# Stepwise edits to a nanobody against a DprA winged helix protein

The target was a DprA winged helix domain-containing protein from candidate division MSBL1.

Target sequence: MIDVNREERENRITEIMTKMANDLEENGPLSLTEMSKPYREENEMGPCLIAFSRLEAEGLIVQKPNGKWKISQR

Starting nanobody, numbered sequentially along the chain: QVQLQESGGGLVQAGGSLRLSCAASGYTFSIFIRGWYRQAPGKEREFVAAILRSGETNYADSVKGRFTISRDNAKNTVYLQMNSLKPEDTAVYYCAAVTRSINAEMYWGQGTQVTVSS

This is the structural model for those sequences.
Amino acid sequence: MIDVNREERENRITEIMTKMANDLEENGPLSLTEMSKPYREENEMGPCLIAFSRLEAEGLIVQKPNGKWKISQR
Amino acid sequence: QVQLQESGGGLVQAGGSLRLSCAASGYTFSIFIRGWYRQAPGKEREFVAAILRSGETNYADSVKGRFTISRDNAKNTVYLQMNSLKPEDTAVYYCAAVTRSINAEMYWGQGTQVTVSS
Repeated sequence: MIDVNREERENRITEIMTKMANDLEENGPLSLTEMSKPYREENEMGPCLIAFSRLEAEGLIVQKPNGKWKISQR
Repeated sequence: QVQLQESGGGLVQAGGSLRLSCAASGYTFSIFIRGWYRQAPGKEREFVAAILRSGETNYADSVKGRFTISRDNAKNTVYLQMNSLKPEDTAVYYCAAVTRSINAEMYWGQGTQVTVSS
């Protein structure tokens, strides 16, 4: 049985993952502070940090030695 | 499978300081991000600070320069040093952790009350 509130949270996390990946593709490398700014302003840091962790765990983003993040080489 | 326990809350006068602690237990290998959130009565829970496994930190604008997040990896503990406290900082403070996983989730502690009197 699907929890509607969980599905809505998961959809938003997935949406943020896409947005963060696109931001890094177009504007990277970026720090977490830079990437997370829109989500801090909208009180969505929870979903933002979850999305960020999933991107990292999937190997889609990687941290440079200077601390900024970029899209991973495939 | 991650349990978080906060401590260090209390009553403090404006301008004062407090240090919150959050000990993690359970499957702590999985933790990628640790942080603090707060919720004042009648308001939404809001982000305060986070620290990544790498040591990178991030702060809400309202606390930057006054609050410092830090960690002790050997103790699986994260800290929030709160200086120059204002009545507006009064809230229940929650420790949080995000796992490193393609199915990452956020885990929450029970919360600790911080009350700043004017």

All structures and changes in binding described here came from computation, not experiment.

## Step 1: R100N/A104N

In the binder's CDR3, Arg100 formed a salt bridge with target Glu56, and the backbone of Ala104 hydrogen-bonded to target Arg54. Replacing both with asparagine reduced predicted binding, so the starting design remained the parent. Asn104 hydrogen-bonded to target Ser53 and Arg54, but Asn100 only grazed the surface, and contacts shifted elsewhere. The lost salt bridge or crowding at position 104 could have been responsible.

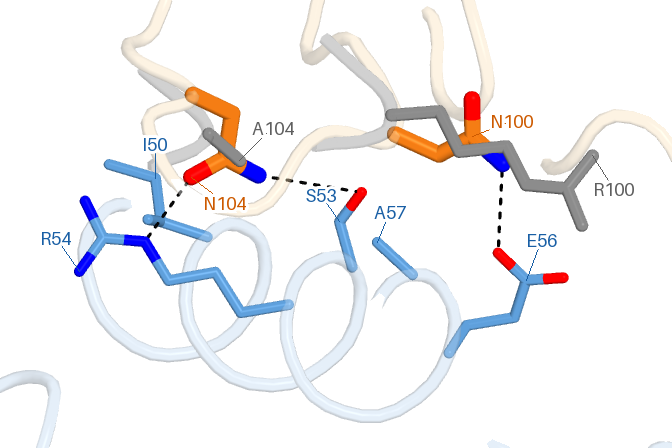
R100N/A104N near target Ser53, Arg54 and Glu56, with old side chains in gray, new ones in orange and target residues in blue. Here and below, any dashes link polar atoms that lie close in one sampled model; the text counts only contacts that most of the models share.

## Step 2: I33Y

Ile33 in CDR1 lay against target Leu49. The tyrosine variant underperformed the parent by a wide margin in silico and was discarded. Tyr33 still reached Leu49, so the contacts did not explain the loss; a large, polar-tipped ring may fit this hydrophobic spot poorly.

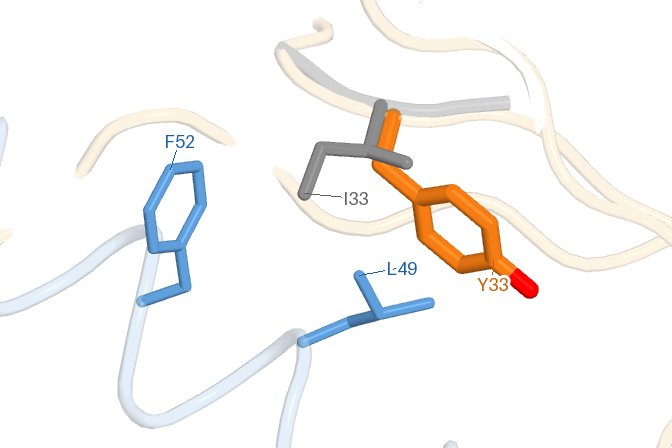
I33Y beside target Leu49 and Phe52.

## Step 3: A104L

This edit changed only binder Ala104, whose backbone bonded to target Arg54. Leucine was predicted to destabilize the complex severely and was not kept. No reliable binding arrangement emerged, which suggested that there was little room for a bulky side chain against this helix.

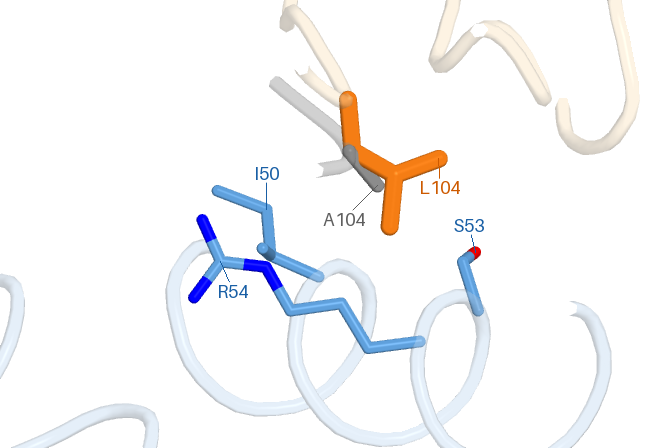
A104L with target Ile50, Ser53 and Arg54.

## Step 4: I102V

Ile102 in CDR3 rested on target Ala57 and Glu58. With valine, predicted binding was essentially unchanged, and the parent was retained. Val102 made both contacts, so isoleucine's extra carbon appeared dispensable.

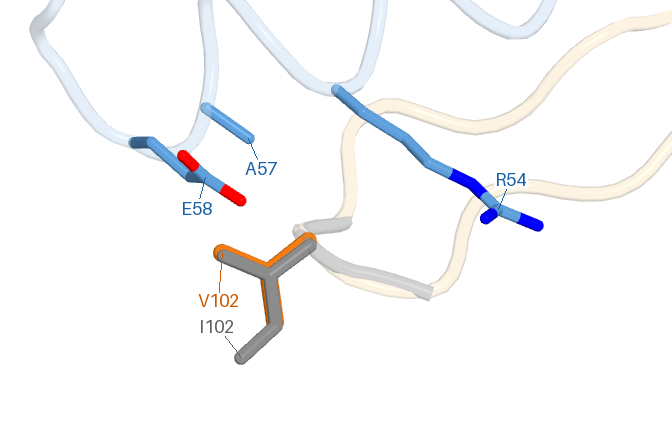
I102V near target Ala57 and Glu58.

## Step 5: R34M/R100Y/M106E

Arg34 in CDR1 had no persistent target contact. In CDR3, Arg100 paired with target Glu56, and Met106 touched target Gly46 and Ile50. The triple variant outperformed the parent in silico and replaced it.

Met34 also lacked a stable contact, while Tyr100 hydrogen-bonded to target Glu56 and lay against it and Ala57. Glu106 kept the Ile50 contact and gained a salt bridge to target Arg9. That charge pair was a plausible source of the gain, although the edits were not separated here.

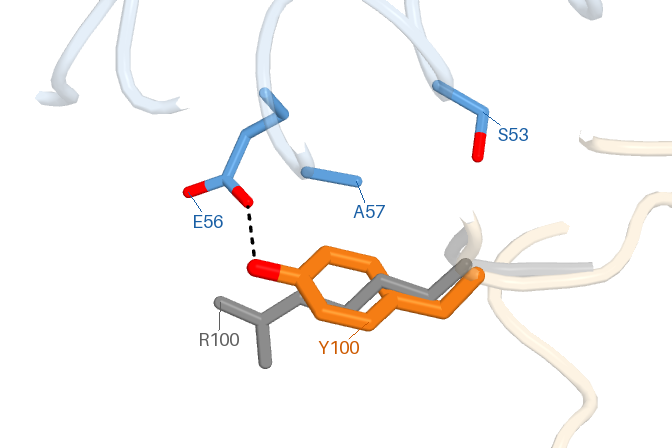
R100Y with target Ser53, Glu56 and Ala57.

## Step 6: S101N

Ser101 in CDR3 only brushed target Ser53, Arg54 and Ala57. Predicted binding was reduced with asparagine, and serine stayed. Asn101 made the same marginal contacts, leaving the cause unclear; the loop may prefer a small residue here.

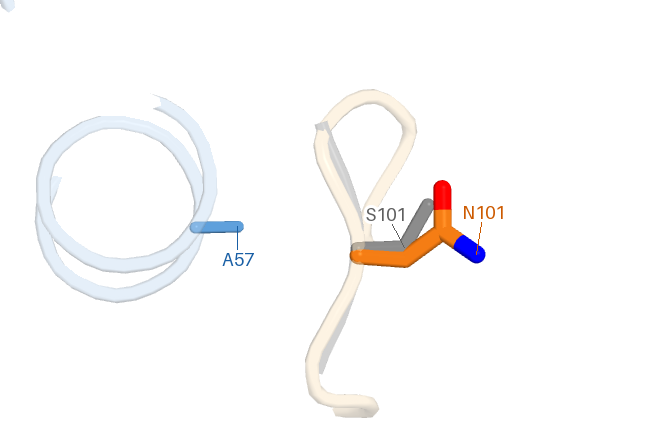
S101N beside target Ala57.

## Step 7: N58Q/S101T/A104V

Asn58 in CDR2 hydrogen-bonded to target Ser36, Ser101 sat at the edge of the interface, and Ala104 bonded to target Arg54 through its backbone. Together, the edits were predicted to destabilize the complex, and none was carried forward.

Gln58 shifted to target Leu32 and Thr33, Thr101 had no lasting contact, and Val104 pressed against target Ile50, Ser53 and Arg54. Binder Phe32 and Phe47 lost their respective contacts with target Phe52 and Arg40. Added bulk at position 104 may again have disturbed the fit, but any of the edits could have contributed.

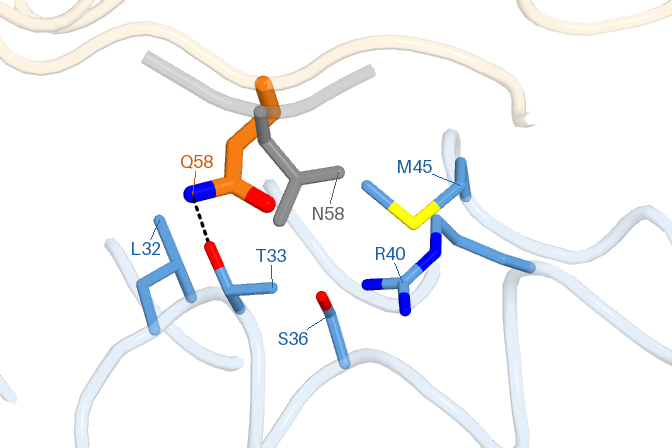
N58Q near target Leu32, Thr33, Ser36 and Arg40.

## Step 8: I102F

Binder Ile102, in contact with target Ala57 and Glu58, was changed to phenylalanine. This variant underperformed in silico and was dropped. Phe102 touched Glu58 but no longer Ala57, suggesting that a compact aliphatic group sat better than a ring on alanine's small surface.

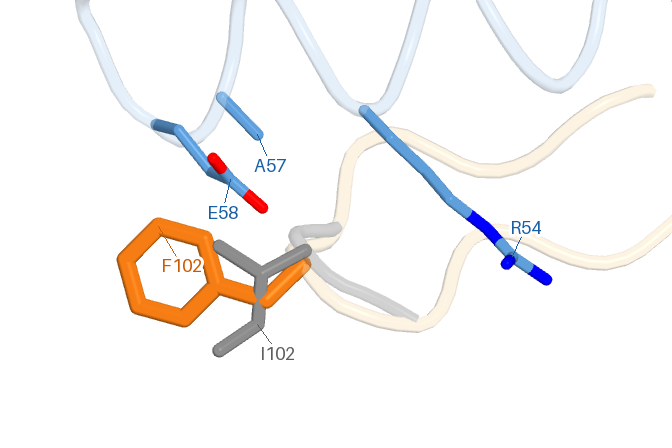
I102F next to target Ala57 and Glu58.

## Step 9: Y100R

Binder Tyr100, which hydrogen-bonded to target Glu56 and covered Ala57, was reverted to arginine. Predicted binding stayed about level, and the parent kept tyrosine. Arg100 restored the salt bridge to Glu56, apparently an even trade. The gain in step 5 therefore probably came from M106E, R34M or both.

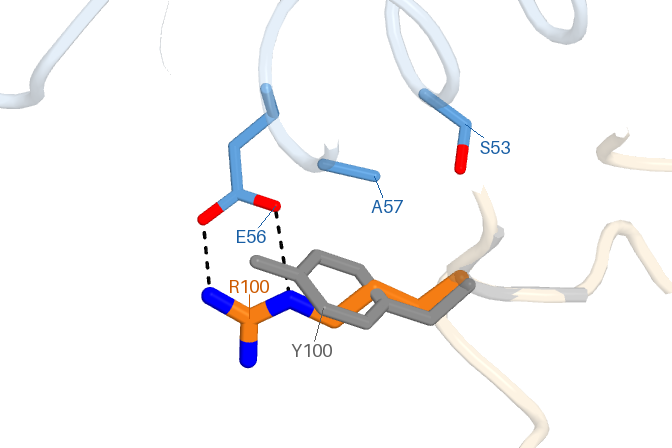
Y100R with target Ser53, Glu56 and Ala57.

## Step 10: F32L

Phe32 in CDR1 lay across target Phe52, Ser53 and Glu56. Leucine improved predicted binding, and this variant became the parent.

The new leucine had no consistent target contact. However, binder Arg53 gained a salt bridge to target Glu56, binder Asn58 gained a hydrogen bond to target Arg40, and binder Glu56 settled against target Leu32. Hydrogen bonds from binder Glu56 to target Gln63 and from binder Tyr100 to target Glu56 were lost. Removing the ring may have let CDR2 approach more favorably.

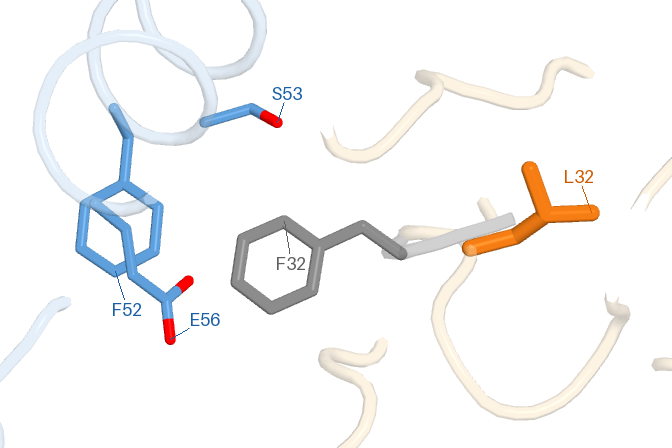
F32L near target Phe52, Ser53 and Glu56.

## Step 11: E56D/N58D

In CDR2, binder Glu56 touched target Leu32 and hydrogen-bonded to its backbone, while Asn58 hydrogen-bonded to target Ser36 and Arg40. The two aspartates were predicted to stabilize the complex, and both were carried forward.

Asp56 stayed against Leu32 and hydrogen-bonded to target Gln63 and Trp69. Asp58 kept the Ser36 bond, touched Leu32 and formed a salt bridge with Arg40. Placing a negative charge beside that arginine likely helped, though neither edit was tested alone.

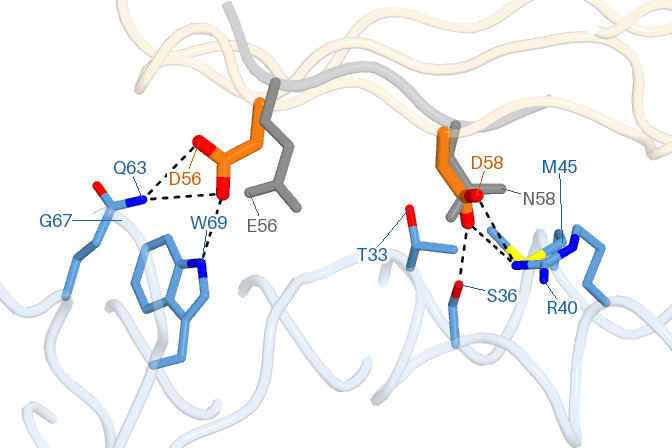
E56D/N58D with target Ser36, Arg40, Gln63 and Trp69.

## Step 12: D56V/D58I/N103D

Binder Asp56 bonded to target Gln63 and Trp69, Asp58 to target Ser36 and Arg40, and Asn103 in CDR3 skimmed target Arg54. The variant underperformed the parent in silico and was set aside.

Val56 merely grazed Gln63, Ile58 lay on target Leu32 and Thr33, and Asp103 remained peripheral. Binder Phe47 and Leu52 also lost contact with Arg40 and Trp69, respectively. Hydrocarbon side chains cannot form hydrogen bonds or salt bridges, which probably accounted for the loss.

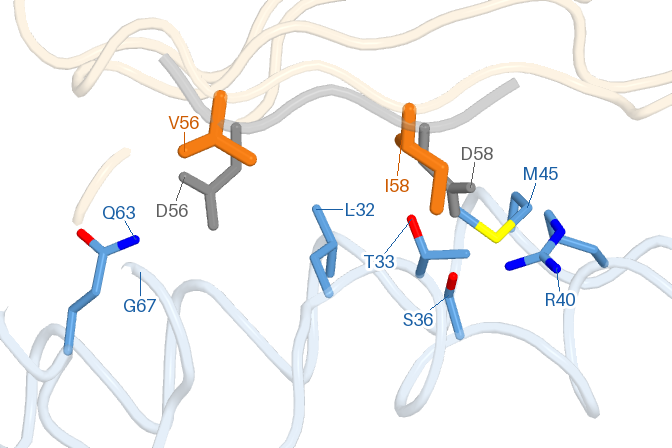
D56V/D58I near target Leu32, Thr33, Arg40 and Gln63.

## Step 13: Y59K

Tyr59 in CDR2 made only glancing contact with target Arg40. Lysine left predicted binding much the same and was not adopted. Lys59 was equally marginal, consistent with a position largely outside the interface.

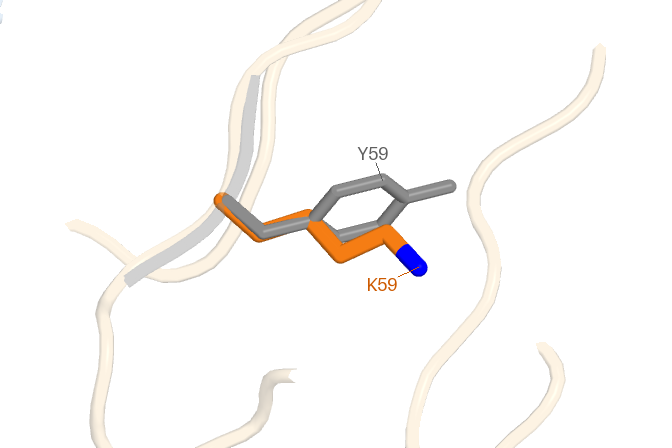
Y59K, with no target residue close enough to be drawn.

## Step 14: D56K/S101Q/E105R

Binder Asp56 hydrogen-bonded to target Gln63 and Trp69. In CDR3, Ser101 lightly touched the helix around target Arg54, and Glu105 lay loosely beside target Arg6. Predicted binding was reduced by the three edits, and the parent stood.

Lys56 gave up both hydrogen bonds and rested on target Gly67, Gln101 stayed marginal, and binder Ile102 lost target Ala57. Arg105 placed a positive charge close to Arg6. Repulsion and the missing bonds were both plausible causes.

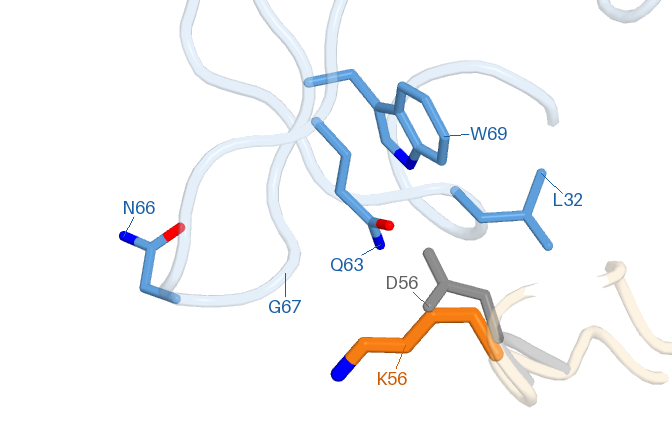
D56K with target Gln63, Gly67 and Trp69.

## Step 15: D58E/Y59M

Binder Asp58 bonded to target Ser36 and Arg40, and Tyr59 lay at the fringe near Arg40. The variant matched the parent in silico without replacing it. Glu58 preserved the salt bridge and hydrogen-bonded to target Thr33 instead of Ser36, while Met59 stayed peripheral. Charge seemed to matter more than length at position 58.

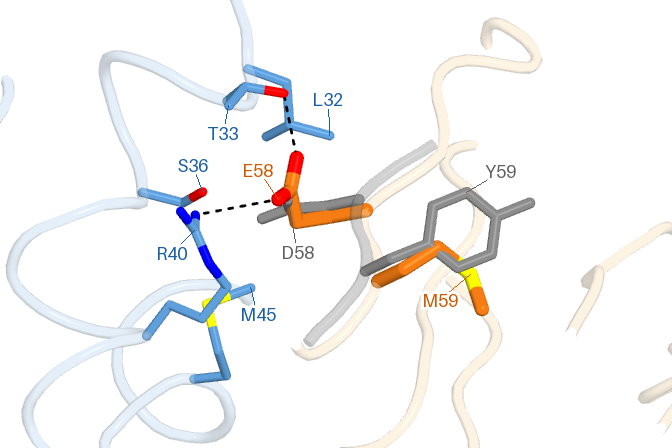
D58E/Y59M near target Thr33, Ser36 and Arg40.

## Step 16: D56E/T57A

In CDR2, Asp56 bonded to target Gln63 and Trp69, and Thr57 brushed target Leu32 and Thr33. Predicted binding showed no clear change, so the parent was kept. Glu56 made both hydrogen bonds and added one to the Leu32 backbone, while Ala57 contributed little contact. Either acid appeared to serve at position 56, indirectly pointing to N58D as the source of the gain in step 11.

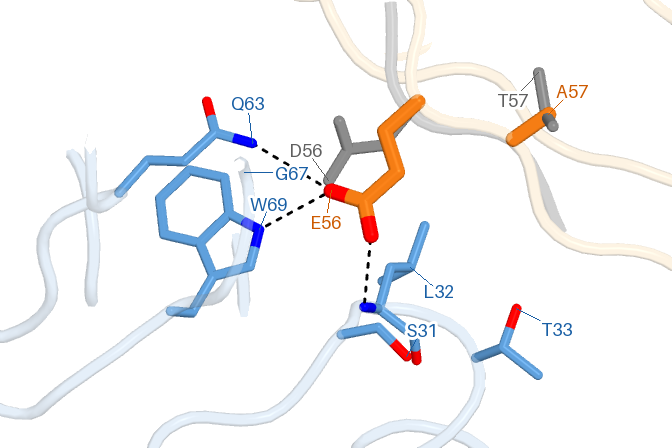
D56E/T57A with target Leu32, Thr33, Gln63 and Trp69.

## The resulting design

The best design came from step 11 and carried F32L/R34M/E56D/N58D/R100Y/M106E. Its predicted binding was greatly improved over the start, and its interface was modelled with confidence.

Its sequence was: QVQLQESGGGLVQAGGSLRLSCAASGYTFSILIMGWYRQAPGKEREFVAAILRSGDTDYADSVKGRFTISRDNAKNTVYLQMNSLKPEDTAVYYCAAVTYSINAEEYWGQGTQVTVSS

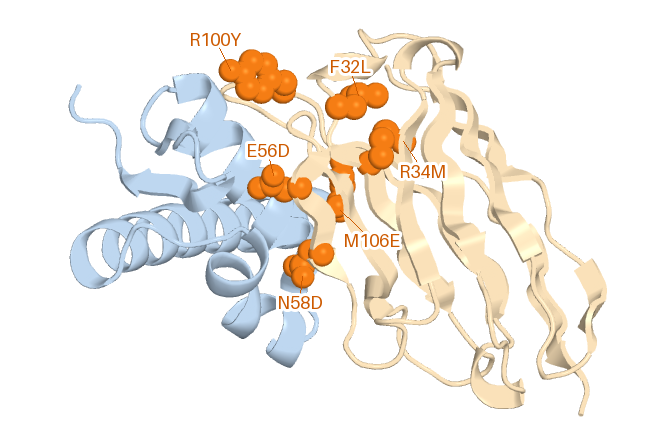
The whole complex, with the target in pale blue, the binder in pale orange and side chains that differ from the start as orange spheres.

## What the predictions favored

The predictions favored acidic binder residues around a hydrophobic center. Aspartate or glutamate suited position 58, opposite target Arg40, and position 56, opposite target Gln63 and Trp69. Glu106 paired with target Arg9, although its benefit was never isolated. Target Glu56 was met by binder Arg53 and by either tyrosine or arginine at position 100.

At the center, binder Ile33 and Val98 covered target Leu49, and binder Leu52 contacted target Leu32, Phe52 and Trp69. Framework residues Tyr37, Glu44, Arg45 and Phe47, never edited, engaged the target between Arg40 and Gly46. CDR3 held target Ser53 and Arg54 through the backbones of Thr99 and Ala104.

Modest side chains were preferred at several binder positions: leucine over phenylalanine at 32, serine at 101, isoleucine or valine at 102, and alanine at 104. The edits most clearly to avoid were tyrosine at 33 and leucine at 104. Combinations that removed the CDR2 acids or put a positive charge beside target Arg6 were also disfavored.